# Nanobody substitutions at a site on an aminoglycoside acetyltransferase

A helical phenylalanine, flanked by strand residues and approached by the CDR3 loop of a nanobody (VHH), marked the site examined on aminoglycoside N(6')-acetyltransferase type 1 from Vagococcus. All structures and effects reported here came from computational prediction and may differ from real binding.

Target sequence: MIKECSTKDIHELVILAQEIYHNSSKDELIEEFRSYLNQSNQQILLWTDVTEIVGFAQFSIRTDYVEGTHSSPCGYLEGVFVKETYRHQKIAKKLVQQGQHWTEVNGCSEFASDCEIDNVASLSFHQKIGFKEVSRTIHFLKKDKKR

Starting nanobody: QVQLVESGGGLVQAGDSLRLSCAASGRTGSIDFMAWFRQAPGKEREFVAAIDRDDGNTYYADSVRGRFTISKDNAKNTVNLRMNSLKSEDTAIYYCAAIRLLGEGSGRFLRLEYYWGQGTQVTVSS

Residues were numbered sequentially along each chain, without an antibody numbering scheme. The phenylalanine in question was target Phe125. CDR3 ran past it and along target Gly79 to Val82, while CDR1, CDR2 and the framework met the helix bearing target Val120 and Lys128. Each step altered the nanobody and was compared with the current lead, initially the starting design.

## Step 1: Leu110 to Val

Leu110, in CDR3, only grazed target Ile20, Asn119, Ala121 and Ser122. Shortening it to Val was predicted to leave binding essentially unchanged, and the lead was retained. Val still brushed the last three, suggesting that a loosely engaged side chain could be trimmed at little cost.

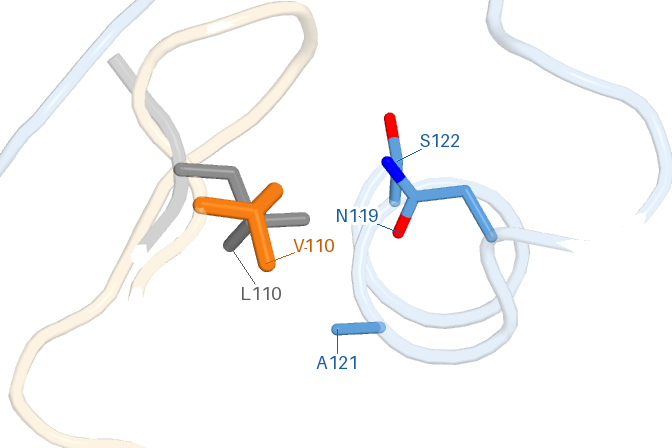
Leu110 to Val near target Asn119, Ala121 and Ser122, with the old side chain gray, the new one orange and target residues blue. Throughout, dashed lines are the polar contacts of just the one model drawn; some don't hold up in repeat predictions, and the text doesn't count them.

## Step 2: Tyr59 to Leu and Glu104 to Val

Tyr59, in CDR2, rested against target Val120, Leu123 and Ser124. Glu104, in CDR3, formed a main-chain hydrogen bond with target Val82 and contacted Arg87, Ala92 and Phe125. Together the substitutions were predicted to diminish binding greatly and were discarded. The variant could not be placed reliably. Loss of the aromatic surface or β-branching in the loop might have been responsible, but the two could not be separated.

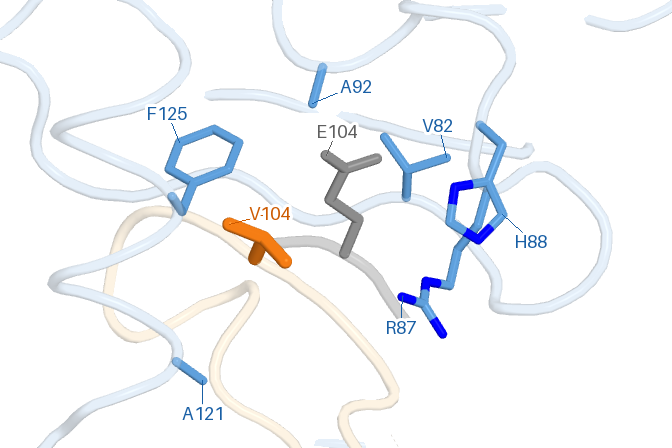
Glu104 to Val, overlaid on the earlier pose, with target Val82, Arg87, Ala92 and Phe125.

## Step 3: Phe33 to Leu and Asp52 to Trp

The nanobody's Phe33, in CDR1, covered target Val120, Ala121 and Ser124, while Asp52, in CDR2, formed a salt bridge with target Lys128. A large drop in binding was predicted for the pair, which was rejected. No dependable complex emerged. Shrinking the helix contact, replacing a charge partner with a bulky ring, or both could have accounted for this.

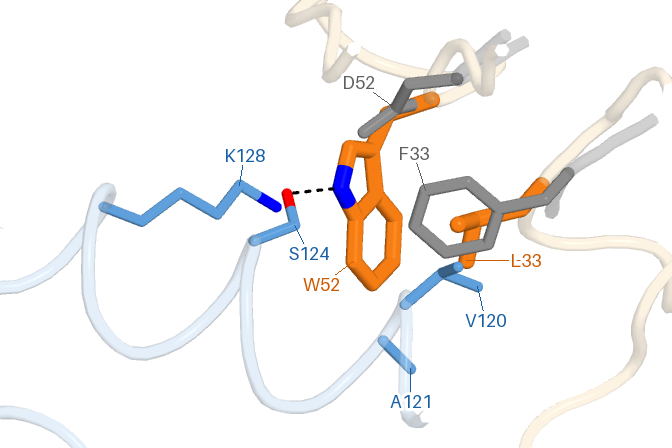
Phe33 to Leu and Asp52 to Trp beside target Val120, Ala121, Ser124 and Lys128.

## Step 4: Asp54 to Asn

Asp54, in CDR2, had no persistent contact with the target. Its substitution by Asn had no appreciable effect on predicted binding and was not adopted. Asn only skimmed target His88, so the charge removed had probably contributed little.

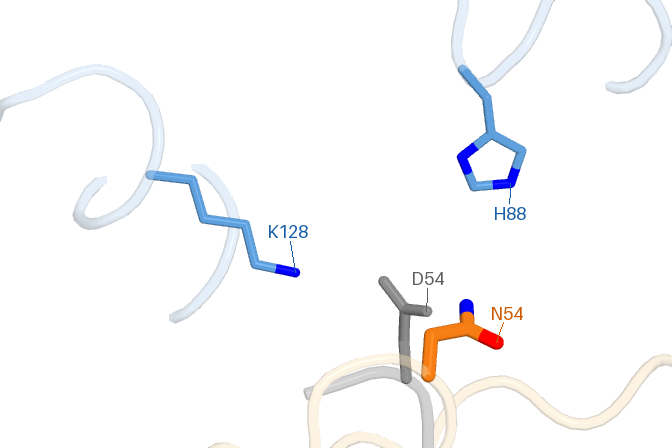
Asp54 to Asn with target His88 and Lys128.

## Step 5: Phe109 to Leu

Phe109, in CDR3, lay against target Phe33, Phe56 and Gly79. With Leu in its place, predicted binding held steady and the lead stood. Leu contacted target Ile20, Tyr21, Phe56 and Gly79 to Phe81, and hydrogen bonds appeared from nanobody Ser106 and Gly107 to target Val80 and Ser122, respectively. Nanobody Arg108, however, lost target Tyr21 and its salt bridge with Glu32. The gains and losses may have cancelled.

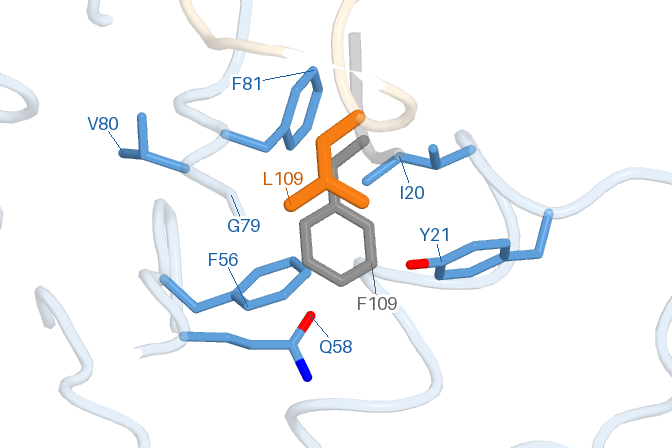
Phe109 to Leu among target Ile20, Tyr21, Phe56 and Phe81.

## Step 6: Asp55 to Trp

Asp55, in CDR2, shared target Lys128 with Asp52 as a salt-bridge partner. Trp at this position was predicted to diminish binding and was not kept. The indole lay against the lysine, but this contact apparently did not make up for the lost charge pairing.

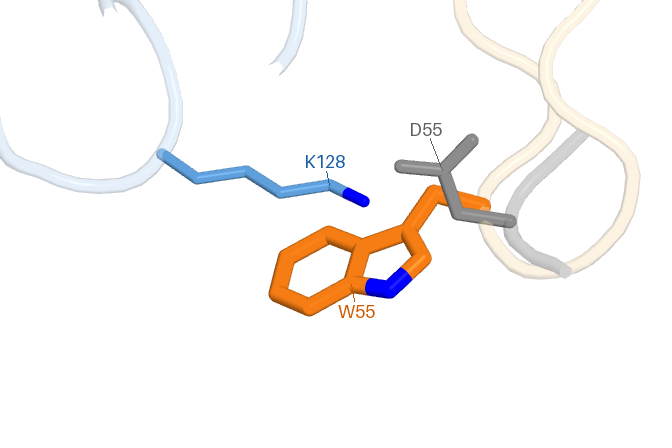
Asp55 to Trp beside target Lys128.

## Step 7: Ser106 to Trp

Ser106, in CDR3, touched target Phe125 and made a main-chain hydrogen bond with Val80. Substitution by Trp was predicted to boost binding, and the variant became the current lead. The hydrogen bond persisted, and the ring contacted target Leu77, Glu78, Gly79, Asp114, Cys115, Ser122, Phe125 and His126. It probably filled a pocket between strand and helix that Ser had left largely empty.

The surrounding loop also adjusted. Gly103 and Glu104 gained hydrogen bonds with target Arg87 and His88, respectively, while Arg111 lost one with target Glu19. Glu104 disengaged from target Phe125, and Phe109 exchanged target Gly79 for Ala17.

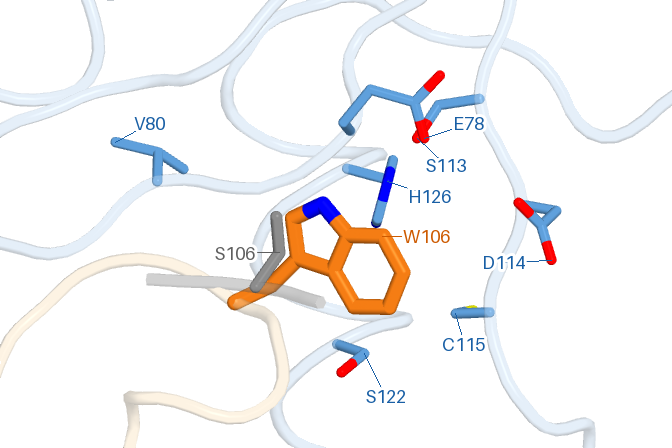
Ser106 to Trp among target Glu78, Val80, Asp114, Ser122 and His126.

## Step 8: Trp106 to Phe and Leu110 to Phe

Trp106 occupied the pocket just described, and Leu110 now leaned on target Phe81. Placing Phe at both positions was predicted to boost binding greatly, and both substitutions were carried forward in a new lead.

Phe106 kept the main-chain bond and most of the pocket contacts, giving up target Asp114 and Cys115 but fitting against Val80. Phe110 made only light contact with target Ile20, Val80, Phe81 and Ala121. Nanobody Arg108 gained a hydrogen bond to target Ser24, and Phe109 lost contact with target Phe81. The smaller ring may have suited the pocket better, or Phe110 may have supported the loop; neither was tested alone.

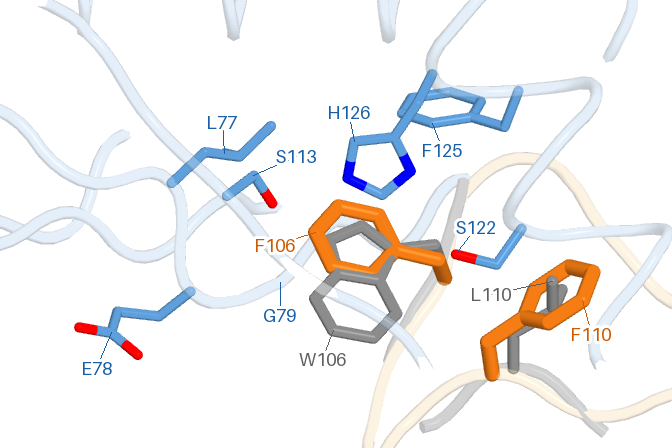
Trp106 to Phe and Leu110 to Phe, with target Leu77, Gly79, Ser122, Phe125 and His126.

## Step 9: Glu104 to Tyr

Glu104 contacted target Ala92 and retained its main-chain bond with Val82. Predicted binding fell sharply with Tyr, which was rejected. Tyr kept both interactions and added target Arg87 and Phe125, but nanobody Gly103 lost its hydrogen bond with Arg87. The contacts did not fully explain so large a decline. An acid may have been preferred near the arginine, which would also fit the Val variant of step 2.

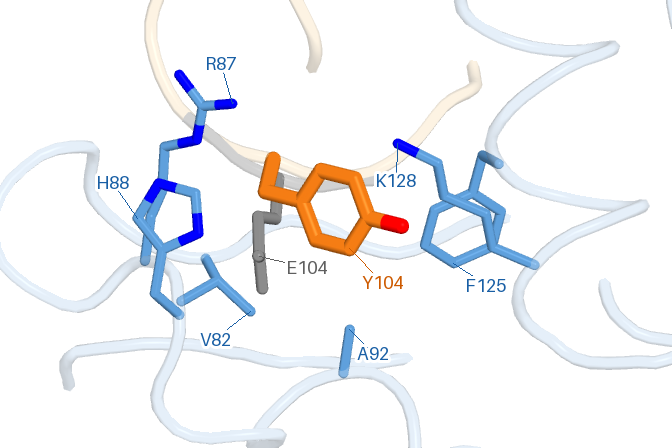
Glu104 to Tyr near target Val82, Arg87, Ala92 and Phe125.

## Step 10: Arg111 to Ser

Arg111, in CDR3, rested on target Ile20. Ser was predicted to bind about equally well, so the lead did not change. The shorter side chain scarcely reached Ile20, implying that this contact was dispensable.

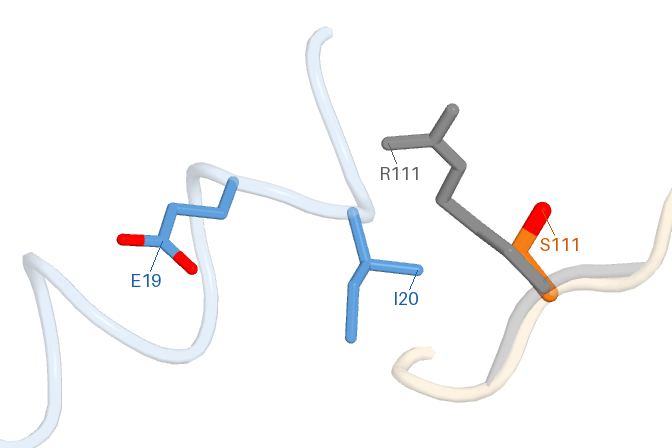
Arg111 to Ser near target Glu19 and Ile20.

## Step 11: Gly103 to Met

Gly103, in CDR3, was hydrogen-bonded through its backbone to target Arg87. Introducing Met was predicted to diminish binding, and Gly was retained. Met contacted target Ile20 and Phe81, while nanobody Glu104 and Phe110 gained contact with target Phe125 and Ala121, respectively. The Arg87 bond was absent, however. The added side chain may have disturbed a backbone conformation most accessible to glycine.

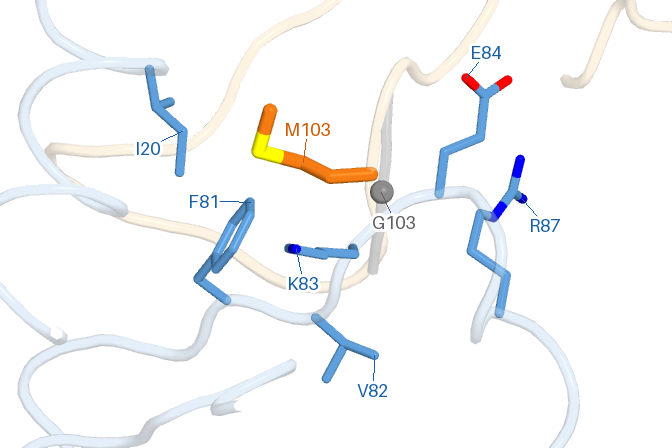
Gly103 to Met with target Ile20, Phe81 and Arg87.

## Step 12: Leu102 to Phe

Leu102, in CDR3, was in marginal contact with target Phe81 and Glu84. Enlargement to Phe was neutral for predicted binding and was not taken forward. The ring merely brushed these residues and Val82, consistent with a peripheral position. Nanobody Leu101, Arg108 and Arg111 lost their respective interactions with target Arg87, Ser24 and Ile20, without evident cost.

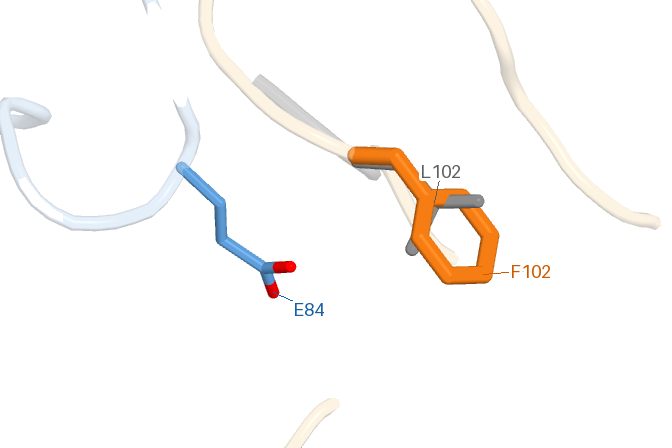
Leu102 to Phe beside target Glu84.

## Step 13: Gly103 to Lys

Gly103, the backbone partner of target Arg87, was next replaced by Lys. This was predicted to diminish binding severely, and the lead was kept. The position of the nanobody became too uncertain to assign contacts. As with Met, a side chain may have distorted the loop, and a positive charge near target Lys83 and Arg87 could have added to the penalty.

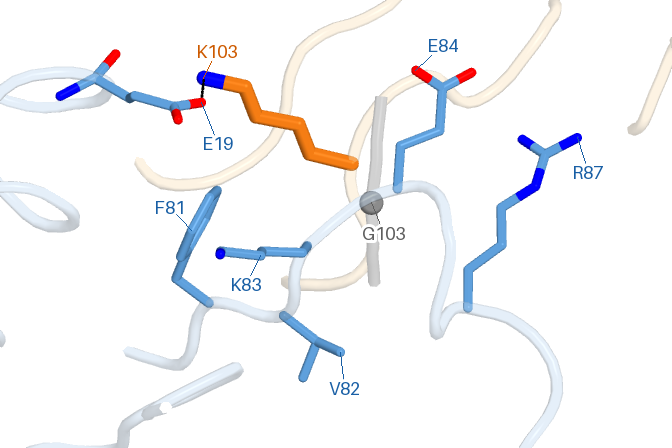
Gly103 to Lys near target Phe81, Lys83, Glu84 and Arg87.

## Step 14: Gly105 to Ile

Gly105, in CDR3, passed lightly over target Val80 and Phe125. Ile caused a large loss of predicted binding and was discarded. No trustworthy arrangement of the complex was obtained. Because the residues on either side both formed main-chain bonds with the target strand, a bulky β-branched residue probably lacked room or forced the backbone out of register.

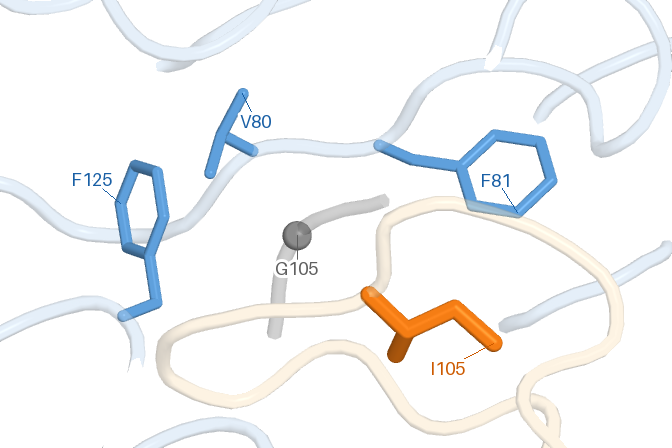
Gly105 to Ile with target Val80, Phe81 and Phe125.

## Step 15: Leu101 to Asp and Arg108 to Glu

In CDR3, Leu101 lay against target Arg87, while Arg108 contacted target Tyr21, hydrogen-bonded to Ser24 and formed a salt bridge with Glu32. The two acidic substitutions were predicted to diminish binding greatly and were dropped. Asp101 only grazed target Glu84, Arg87 and Ala121, and Glu108 placed a negative charge near target Glu32. Repulsion there was a plausible cause, although its share could not be separated from the loss of Leu101.

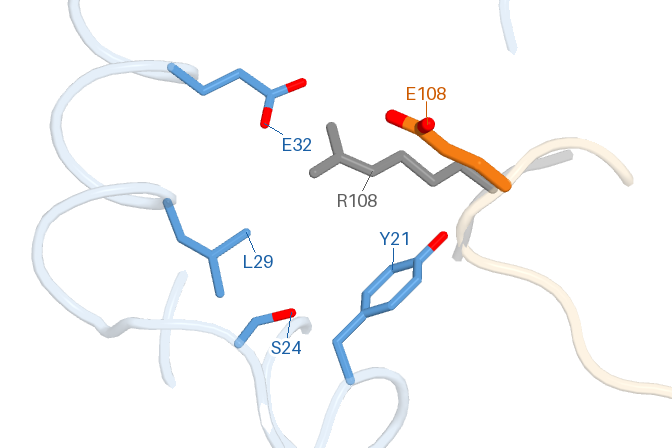
Arg108 to Glu with target Tyr21, Ser24, Leu29 and Glu32.

## Step 16: Phe106 to Pro

Phe106 filled the pocket lined by target Leu77, Ser122, Phe125 and His126 and made the main-chain bond with Val80. With Pro, predicted binding was far weaker, and Phe was retained. The model did not settle on a reliable binding mode. Pro lacks both an aromatic ring and a backbone NH, so it probably left the pocket empty and may also have disrupted pairing with the strand.

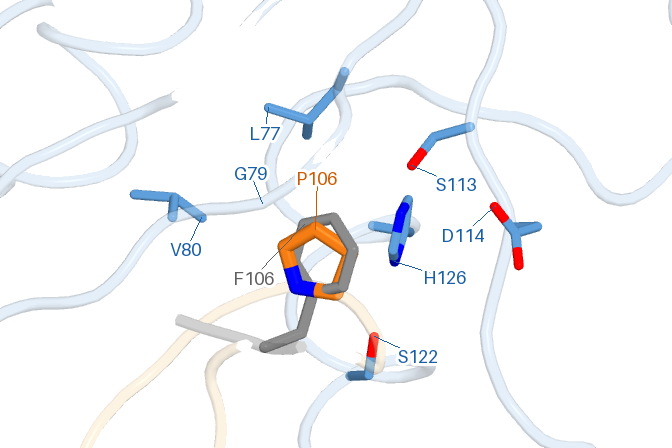
Phe106 to Pro among target Leu77, Val80, Ser122 and His126.

## Step 17: Phe109 to Leu and Phe110 to Tyr

Phe109 was nestled among target Ala17, Tyr21, Leu29, Phe33 and Phe56, whereas Phe110 lightly touched target Ile20, Val80, Phe81 and Ala121. The combination was predicted to diminish binding and was not adopted.

Leu109 retained only target Tyr21, while Tyr110 settled against target Ile20 and Phe81. Nanobody Gly103 lost its bond with target Arg87, and Arg108 lost target Tyr21 and Ser24. Leu109 had been neutral in step 5, so its withdrawal from the hydrophobic cluster may have depended on Tyr110 or on the ring now present at position 106.

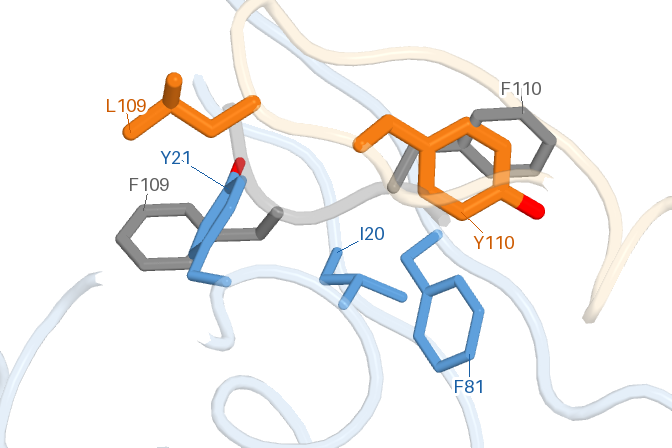
Phe109 to Leu and Phe110 to Tyr, with the old nanobody overlaid on the new pose, near target Ile20, Tyr21 and Phe81.

## Final design

The best design overall arose in step 8 and differed from the start by Ser106 to Phe and Leu110 to Phe. It was predicted to bind far better than the starting nanobody, and its interface was modelled with confidence.

Final sequence: QVQLVESGGGLVQAGDSLRLSCAASGRTGSIDFMAWFRQAPGKEREFVAAIDRDDGNTYYADSVRGRFTISKDNAKNTVNLRMNSLKSEDTAIYYCAAIRLLGEGFGRFFRLEYYWGQGTQVTVSS

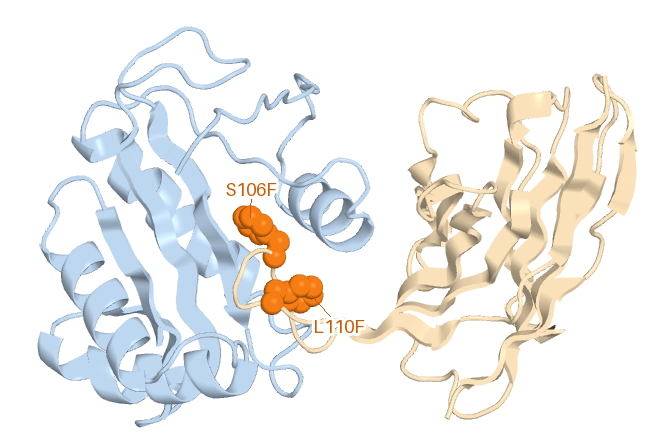
The final complex, with the target pale blue, the nanobody pale orange and the side chains that differ from the start as orange spheres.

## Features favored at this site

The predictions favored an aromatic side chain at nanobody position 106, in the pocket between target Leu77 to Val80 and the helix bearing Phe125. Phe did best, although it was tested only alongside Phe110. They also favored glycine at 103 and 105 and Glu at 104, in a loop whose main chain paired with target Val80 and Val82. Long or branched side chains at these glycines, Tyr at 104 and Pro at 106 were disfavored, even where new contacts formed.

Around this core, the predictions supported Asp55 opposite target Lys128 and a hydrophobic residue at 109 facing target Phe56, with Phe the safer choice in the final loop. Paired substitutions argued, less specifically, for keeping nanobody Phe33 and Tyr59 against the Val120 helix, Asp52 beside target Lys128, Leu101 against target Arg87, and Arg108 rather than an acid opposite target Glu32. Positions 54, 102 and 111 tolerated the substitutions tried and appeared to contribute little to predicted binding.